# Side-chain replacements in a minibinder against human cell adhesion molecule 3

The surface covered by the binder lay on an Ig-like C2-type domain of human cell adhesion molecule 3. It comprised strands from both ends of the domain and nearby loops, with exposed backbone and charged side chains around a small hydrophobic patch. The binder was an 86-residue minibinder with two helices. All structures and changes in binding were computed from predicted interfaces, and none was measured.

Target sequence: PQKPIITGYKSSLREKDTATLNCQSSGSKPAARLTWRKGDQELHGEPTRIQEDPNGKTFTVSSSVTFQVTREDDGASIVCSVNHESLKGADRSTSQRIE

Starting binder: SEMIMMRIRMLQRRIRNSREAIRDLREKLRELLEMRAELMAEGPEANPFRLAVIEQAIRDSQENIRRGQMRLRMLQMQLRMAMAMA

Modelled complex:
Amino acid sequence: PQKPIITGYKSSLREKDTATLNCQSSGSKPAARLTWRKGDQELHGEPTRIQEDPNGKTFTVSSSVTFQVTREDDGASIVCSVNHESLKGADRSTSQRIE
Amino acid sequence: SEMIMMRIRMLQRRIRNSREAIRDLREKLRELLEMRAELMAEGPEANPFRLAVIEQAIRDSQENIRRGQMRLRMLQMQLRMAMAMA
């Protein structure tokens, strides 16, 4: 599976604002799994959505997470990781720093 | 006074953090542009889902850099004001 990409972050969030992030990874077969965390703590996102790629051979997976921003989140990183048997535990990930 | 010095140190810390965040965003933007170039070389129609999400992530990064630069200017102005009071 390809390196995941996060979209949807808007900087200048205020305490109590709700943030929604989307994560996507393409090119996996079978479909990969996406997980989310904030720092070391797991976030519970929406179930991974699976779409067949236009080539008919691989899949694109996506997931969204919504969370409320707190004062302690300043500088924390939100990480989306892609897990797949072909990676042998060397998960690919991307992160988004919260300001 | 001591309260002004505390505010100056707080502002200096926030400025350092803001510069780091902008630097990280620029690095991420550079990586995204490289990923787009690689995808375009392979043929953009081979994976339109991936192209669309890369382009959105580029737009997100560009906007967040602009917002970060505005915040940095505000913090720098606040620091100058606090130093003038010290």

On helix 1 of the starting binder, E20 and D24 formed salt bridges with target R97, and E31 formed one with target K3. Binder M35, V53 and I54 gathered around target I5. Further along helix 2, Q56 rested against target T7, while D60 and N64 hydrogen-bonded to the backbone of the target loop from G8 to S11.

## 1. L75R

L75R was predicted to strengthen binding over the starting design and became the running best. Neither leucine nor arginine held a steady target contact at this helix 2 position. A hydrogen bond appeared far away, between binder N47 and target D53, but the local contacts did not explain the gain.

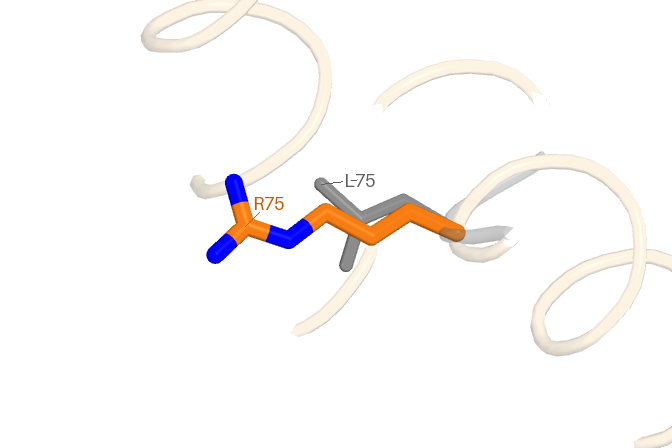
L75R, with the old side chain in gray and the new in orange; target residues, blue in other close-ups, are too distant to appear. The close-ups each come from a single predicted structure, whose polar contacts are dashed; the text counts only contacts that most of the models share.

## 2. L25N

Adding L25N also strengthened predicted binding, and the replacement was carried forward. On helix 1, leucine had grazed target E99, whereas asparagine lightly touched both Q96 and E99. Binder N64 gained packing against target Y9, and binder R71 against target E99. A small amide plausibly suited this polar edge better than a hydrocarbon side chain.

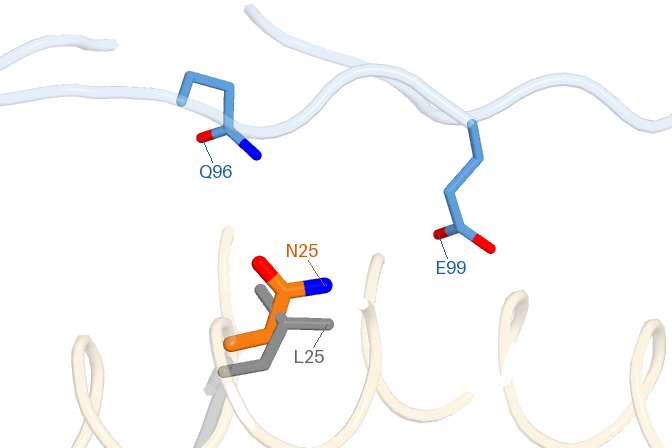
L25N beside target Q96 and E99.

## 3. A57G

Predicted binding was essentially unchanged by A57G, so alanine stayed. Its methyl group on helix 2 had brushed target I5, I6 and T7, while glycine kept only a faint contact with T7. Binder L32 newly packed against target I5, possibly offsetting that small loss.

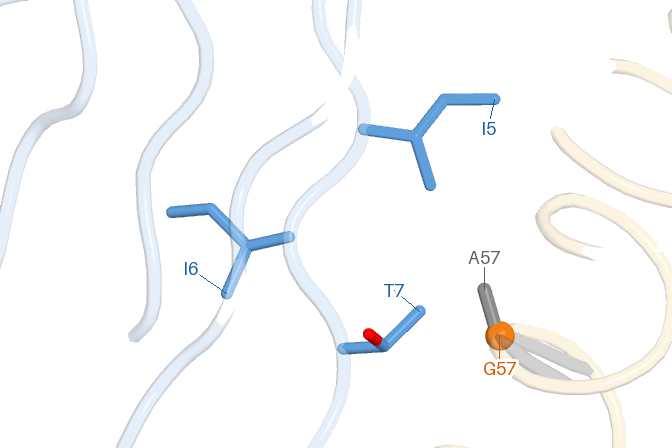
A57G opposite target I5, I6 and T7.

## 4. R14N/E20Y

The double mutant R14N/E20Y matched the running best in predicted binding and was not kept. Binder position 14 lost a marginal contact with target D74, and tyrosine at position 20 exchanged the salt bridge to target R97 for a glancing contact. That bridge may have been dispensable because binder D24 also paired with the same arginine.

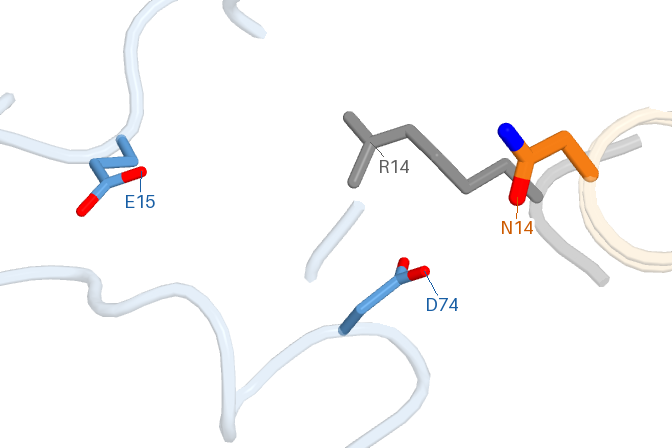
R14N near target E15 and D74.

## 5. S18R

S18R was predicted to weaken binding greatly. The helix 1 serine had scarcely reached target E99, and arginine formed a salt bridge with it. However, binder N47, F49 and N64 lost contacts with target D53, T60 and Y9, respectively. These scattered losses suggested that fitting in the long side chain shifted the binder, at a cost exceeding the value of the new charge pair.

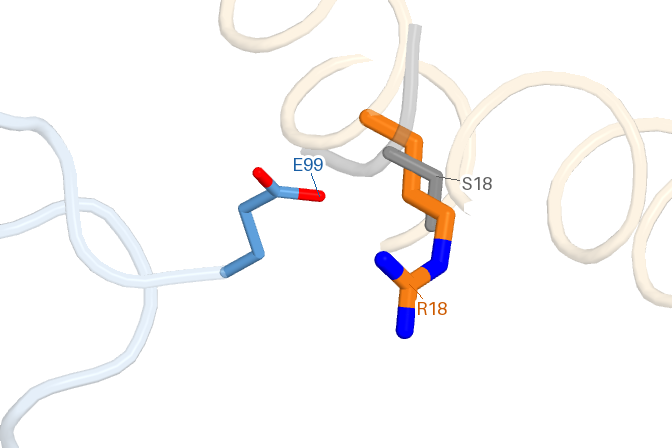
S18R next to target E99.

## 6. D60K

A large predicted weakening of binding followed D60K. The helix 2 aspartate had hydrogen-bonded to the backbone of target G8. The mutant could not be placed reliably on the target, so its contacts were unknown. Lysine cannot accept a hydrogen bond from a backbone amide, and its charge may also have been unfavorable near target K10.

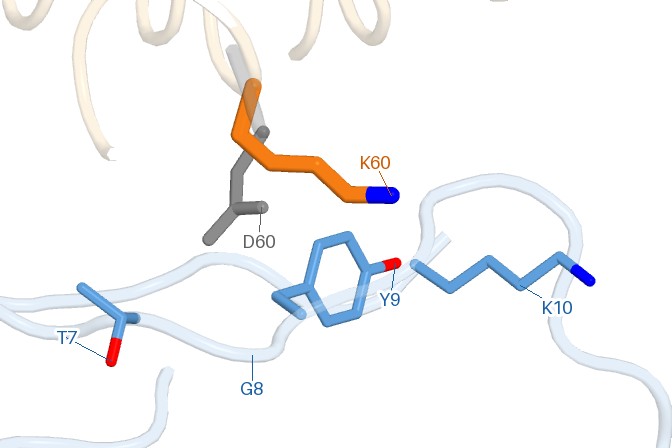
D60K with target T7, G8, Y9 and K10.

## 7. D24N/A57T

Together, D24N/A57T sharply weakened predicted binding. Binder N24 packed against target R97 and bonded to its backbone, but lacked the aspartate's salt bridge. Binder T57 pressed against target T7, where alanine had made only light contact. Helix 1 gained contacts with target Q96 and R97, while binder N47, P48 and F49 lost contacts with target D53 and P54. The lost charge, the added bulk or both could have been responsible.

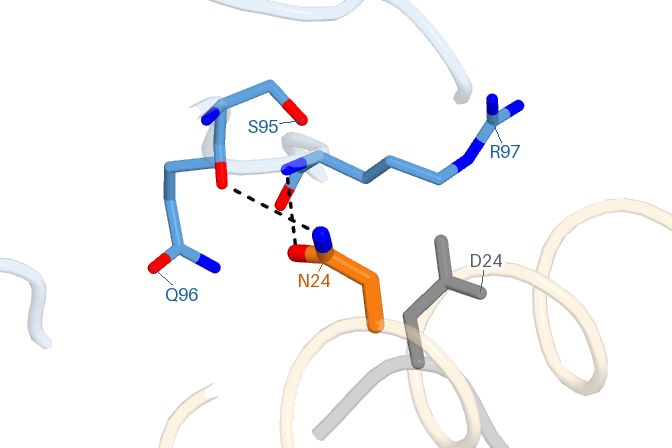
D24N alongside target S95, Q96 and R97.

## 8. V53L

V53L made no appreciable difference to predicted binding and was set aside. Leucine on helix 2 preserved valine's packing against target I5 and Q24 and also reached T7. Elsewhere, contacts were traded: binder N25 bonded to target Q96 and binder N47 moved from target D53 to P54, while binder P48 and F49 each lost packing. The larger side chain thus brought no net benefit.

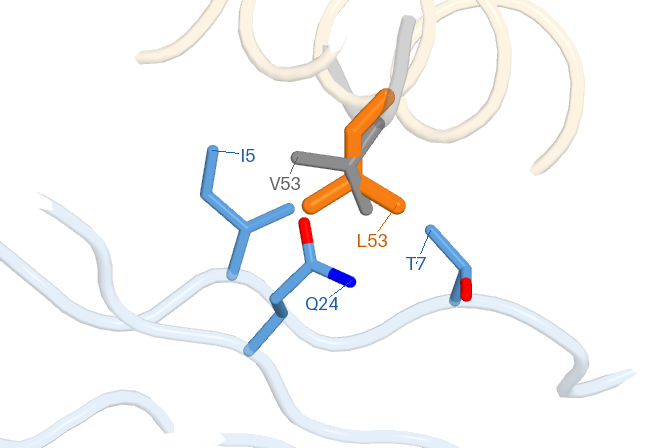
V53L among target I5, T7 and Q24.

## 9. M3E

With M3E, predicted binding stayed level and the running best was retained. Neither methionine nor glutamate made a lasting target contact from this position near the binder's N-terminus, consistent with its tolerance of a new charge.

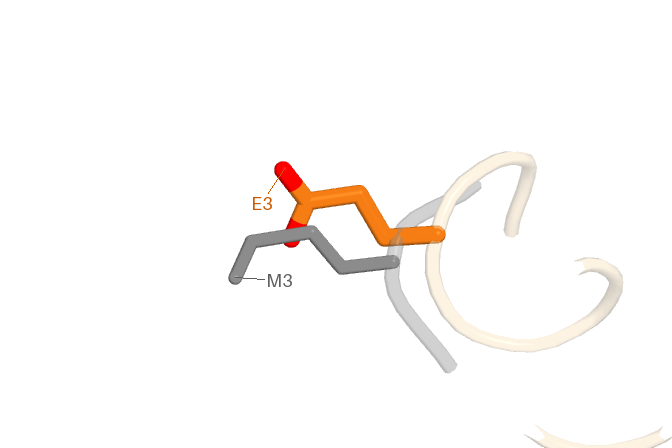
M3E, with no target residue near enough to be drawn.

## 10. N17R/R71Y

The binder replacements N17R/R71Y were predicted to weaken binding substantially. At position 17, a hydrogen bond to target D74 became a salt bridge. Binder R71 had bonded to target S11 and the S12 backbone and formed a salt bridge with E99, and tyrosine kept none of these contacts. Binder E31 also lost its bridge to target K3, and binder N64 its packing against target Y9. Loss of the arginine network was a likely cause, although neither replacement was tested alone.

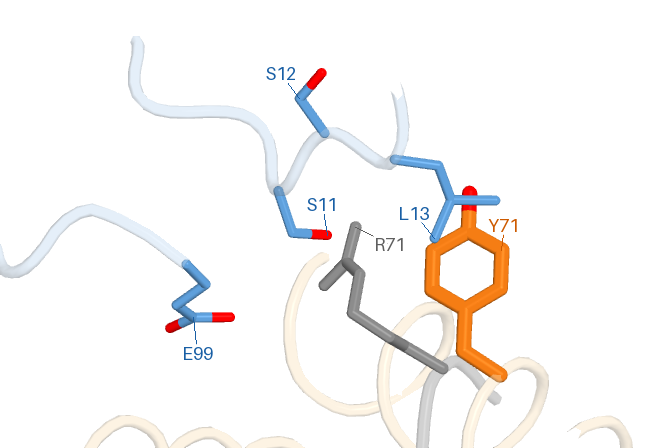
Binder R71Y with target S11, S12, L13 and E99.

## 11. S18K/F49K

S18K/F49K weakened binding in the prediction. Binder K18 formed a salt bridge with target E99, as arginine had. At the start of helix 2, F49 had packed against target P54 and T60, whereas lysine hydrogen-bonded to target Q51. Binder N47, P48 and N64 also lost contacts. A long side chain at position 18 and removal of the aromatic ring could each have contributed.

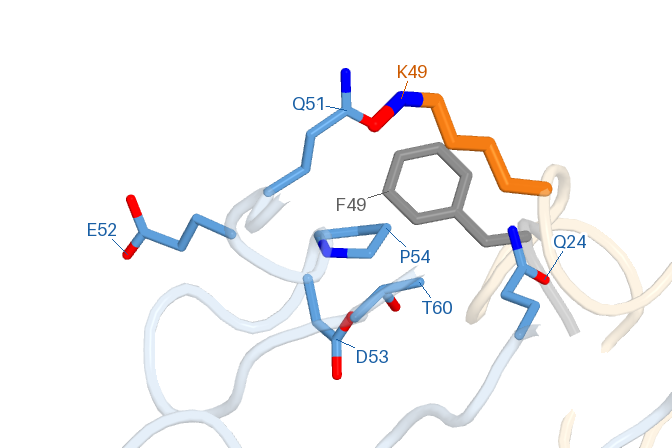
F49K amid target Q24, Q51, E52, D53, P54 and T60.

## 12. R14Y

R14Y had a neutral predicted effect on binding and was not carried forward. Like the arginine before it on helix 1, tyrosine only skimmed target D74, so there appeared to be little interaction to lose in this background.

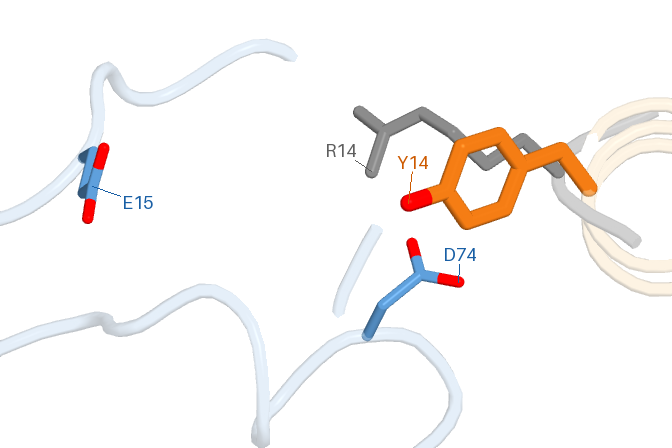
R14Y near target E15 and D74.

## 13. Q56N

The prediction for Q56N was weaker binding. Glutamine on helix 2 had packed against target T7, which asparagine, one methylene shorter, hardly reached. Binder N47 and F49 lost contacts with target D53 and T60, and gains by binder E20 and N25 at target R97 and Q96 did not compensate. Because the amide was preserved, the result pointed to side-chain length.

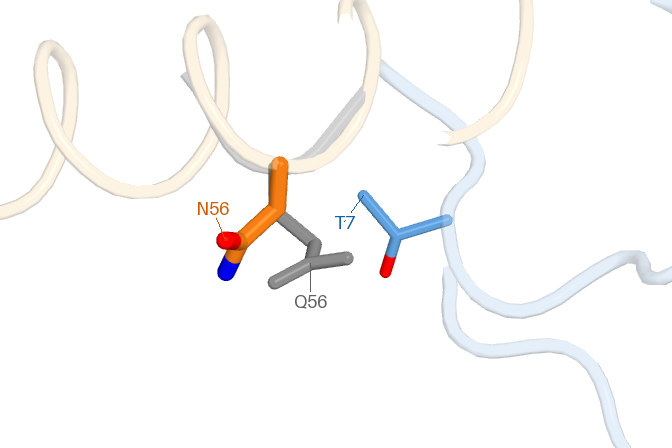
Q56N opposite target T7.

## 14. Q56D

Q56D was likewise predicted to weaken binding. Aspartate retained only a slight contact with target T7, although binder N25 again bonded to target Q96. Similar outcomes for a neutral and an acidic short residue suggested that reach mattered more than charge.

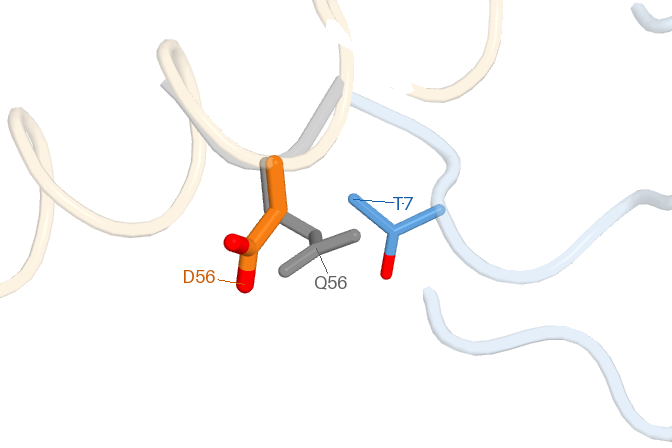
Q56D opposite target T7.

## 15. M10D/V53A

M10D/V53A was predicted to strengthen binding, and this mutant became the running best. Binder position 10 had no persistent target contact before or after. Binder A53 still packed against target I5 but gave up valine's contact with Q24. Binder R14 gained a salt bridge with target D74, and binder N25 a hydrogen bond to target Q96, although the latter had also appeared in poorer mutants. The helices may have settled differently, but the gain could not be assigned to either replacement.

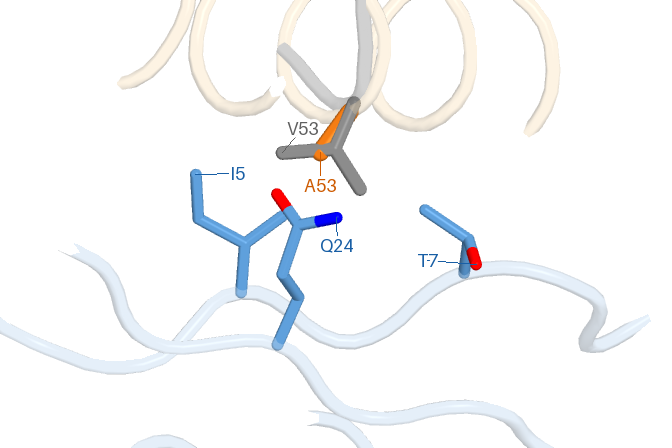
V53A among target I5, T7 and Q24.

## 16. A57Y

A57Y severely weakened predicted binding. The binder alanine had sat just within reach of target I5, I6 and T7, and with tyrosine no dependable model of the complex was obtained. The ring probably could not fit between helix and strand. This reading agreed with the tolerance of glycine and was compatible with the poor result of the threonine-containing double mutant.

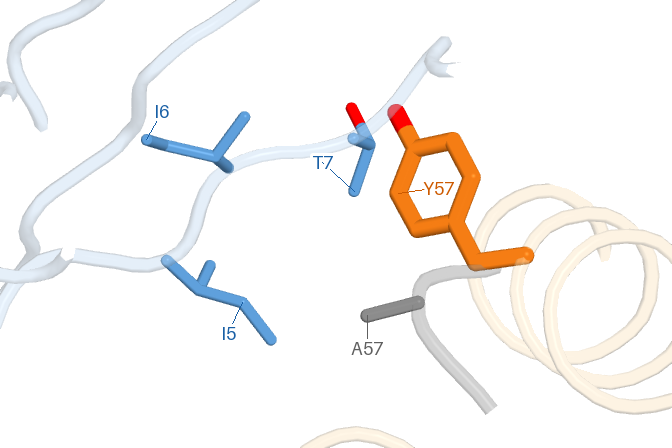
A57Y opposite target I5, I6 and T7.

## The final design and the target's preferences

The best design overall was mutant 15, which carried M10D/L25N/V53A/L75R. It was predicted to bind far more strongly than the starting design, and its interface was modelled with confidence. In that complex, binder R75 formed a salt bridge with target D74, a contact not evident when the replacement was introduced.

Final binder: SEMIMMRIRDLQRRIRNSREAIRDNREKLRELLEMRAELMAEGPEANPFRLAAIEQAIRDSQENIRRGQMRLRMRQMQLRMAMAMA

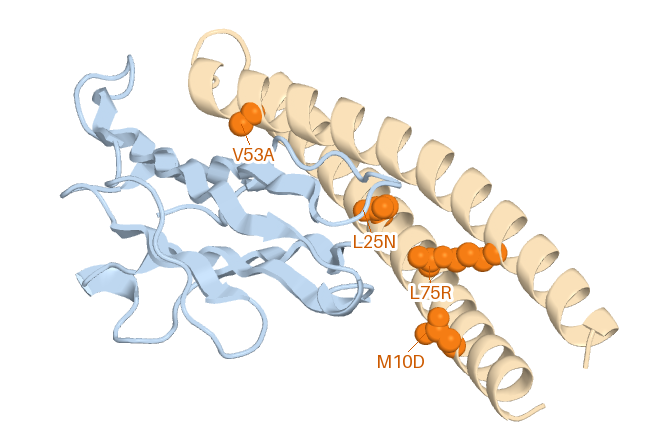
The whole final complex, with the target in pale blue, the binder in pale orange and the side chains that differ from the start as orange spheres.

Along binder helix 2, the predictions favored a small residue at position 57 against the target strand, glutamine's reach at 56 for target T7, and a hydrogen-bond acceptor such as aspartate at 60 for the target G8 backbone. Binder M35, A53 and I54 supplied hydrophobic cover for target I5, and binder N64 bonded to the adjoining loop. On helix 1, they favored a small residue at 18 and a polar amide at 25, near target Q96 and E99. Arginine was preferred to leucine at binder position 75. Double mutants gave less direct support for an acid at 24 facing target R97, an aromatic ring at 49 against target P54 and T60, and arginine at binder position 71 linking target S12 and E99.

The predictions disfavored bulk at binder position 57, lysine at 60, shorter side chains at 56 and long basic residues at 18, even where these made a new salt bridge. Overall, they favored side chains that fitted the available space and preserved contacts along the full length of the interface.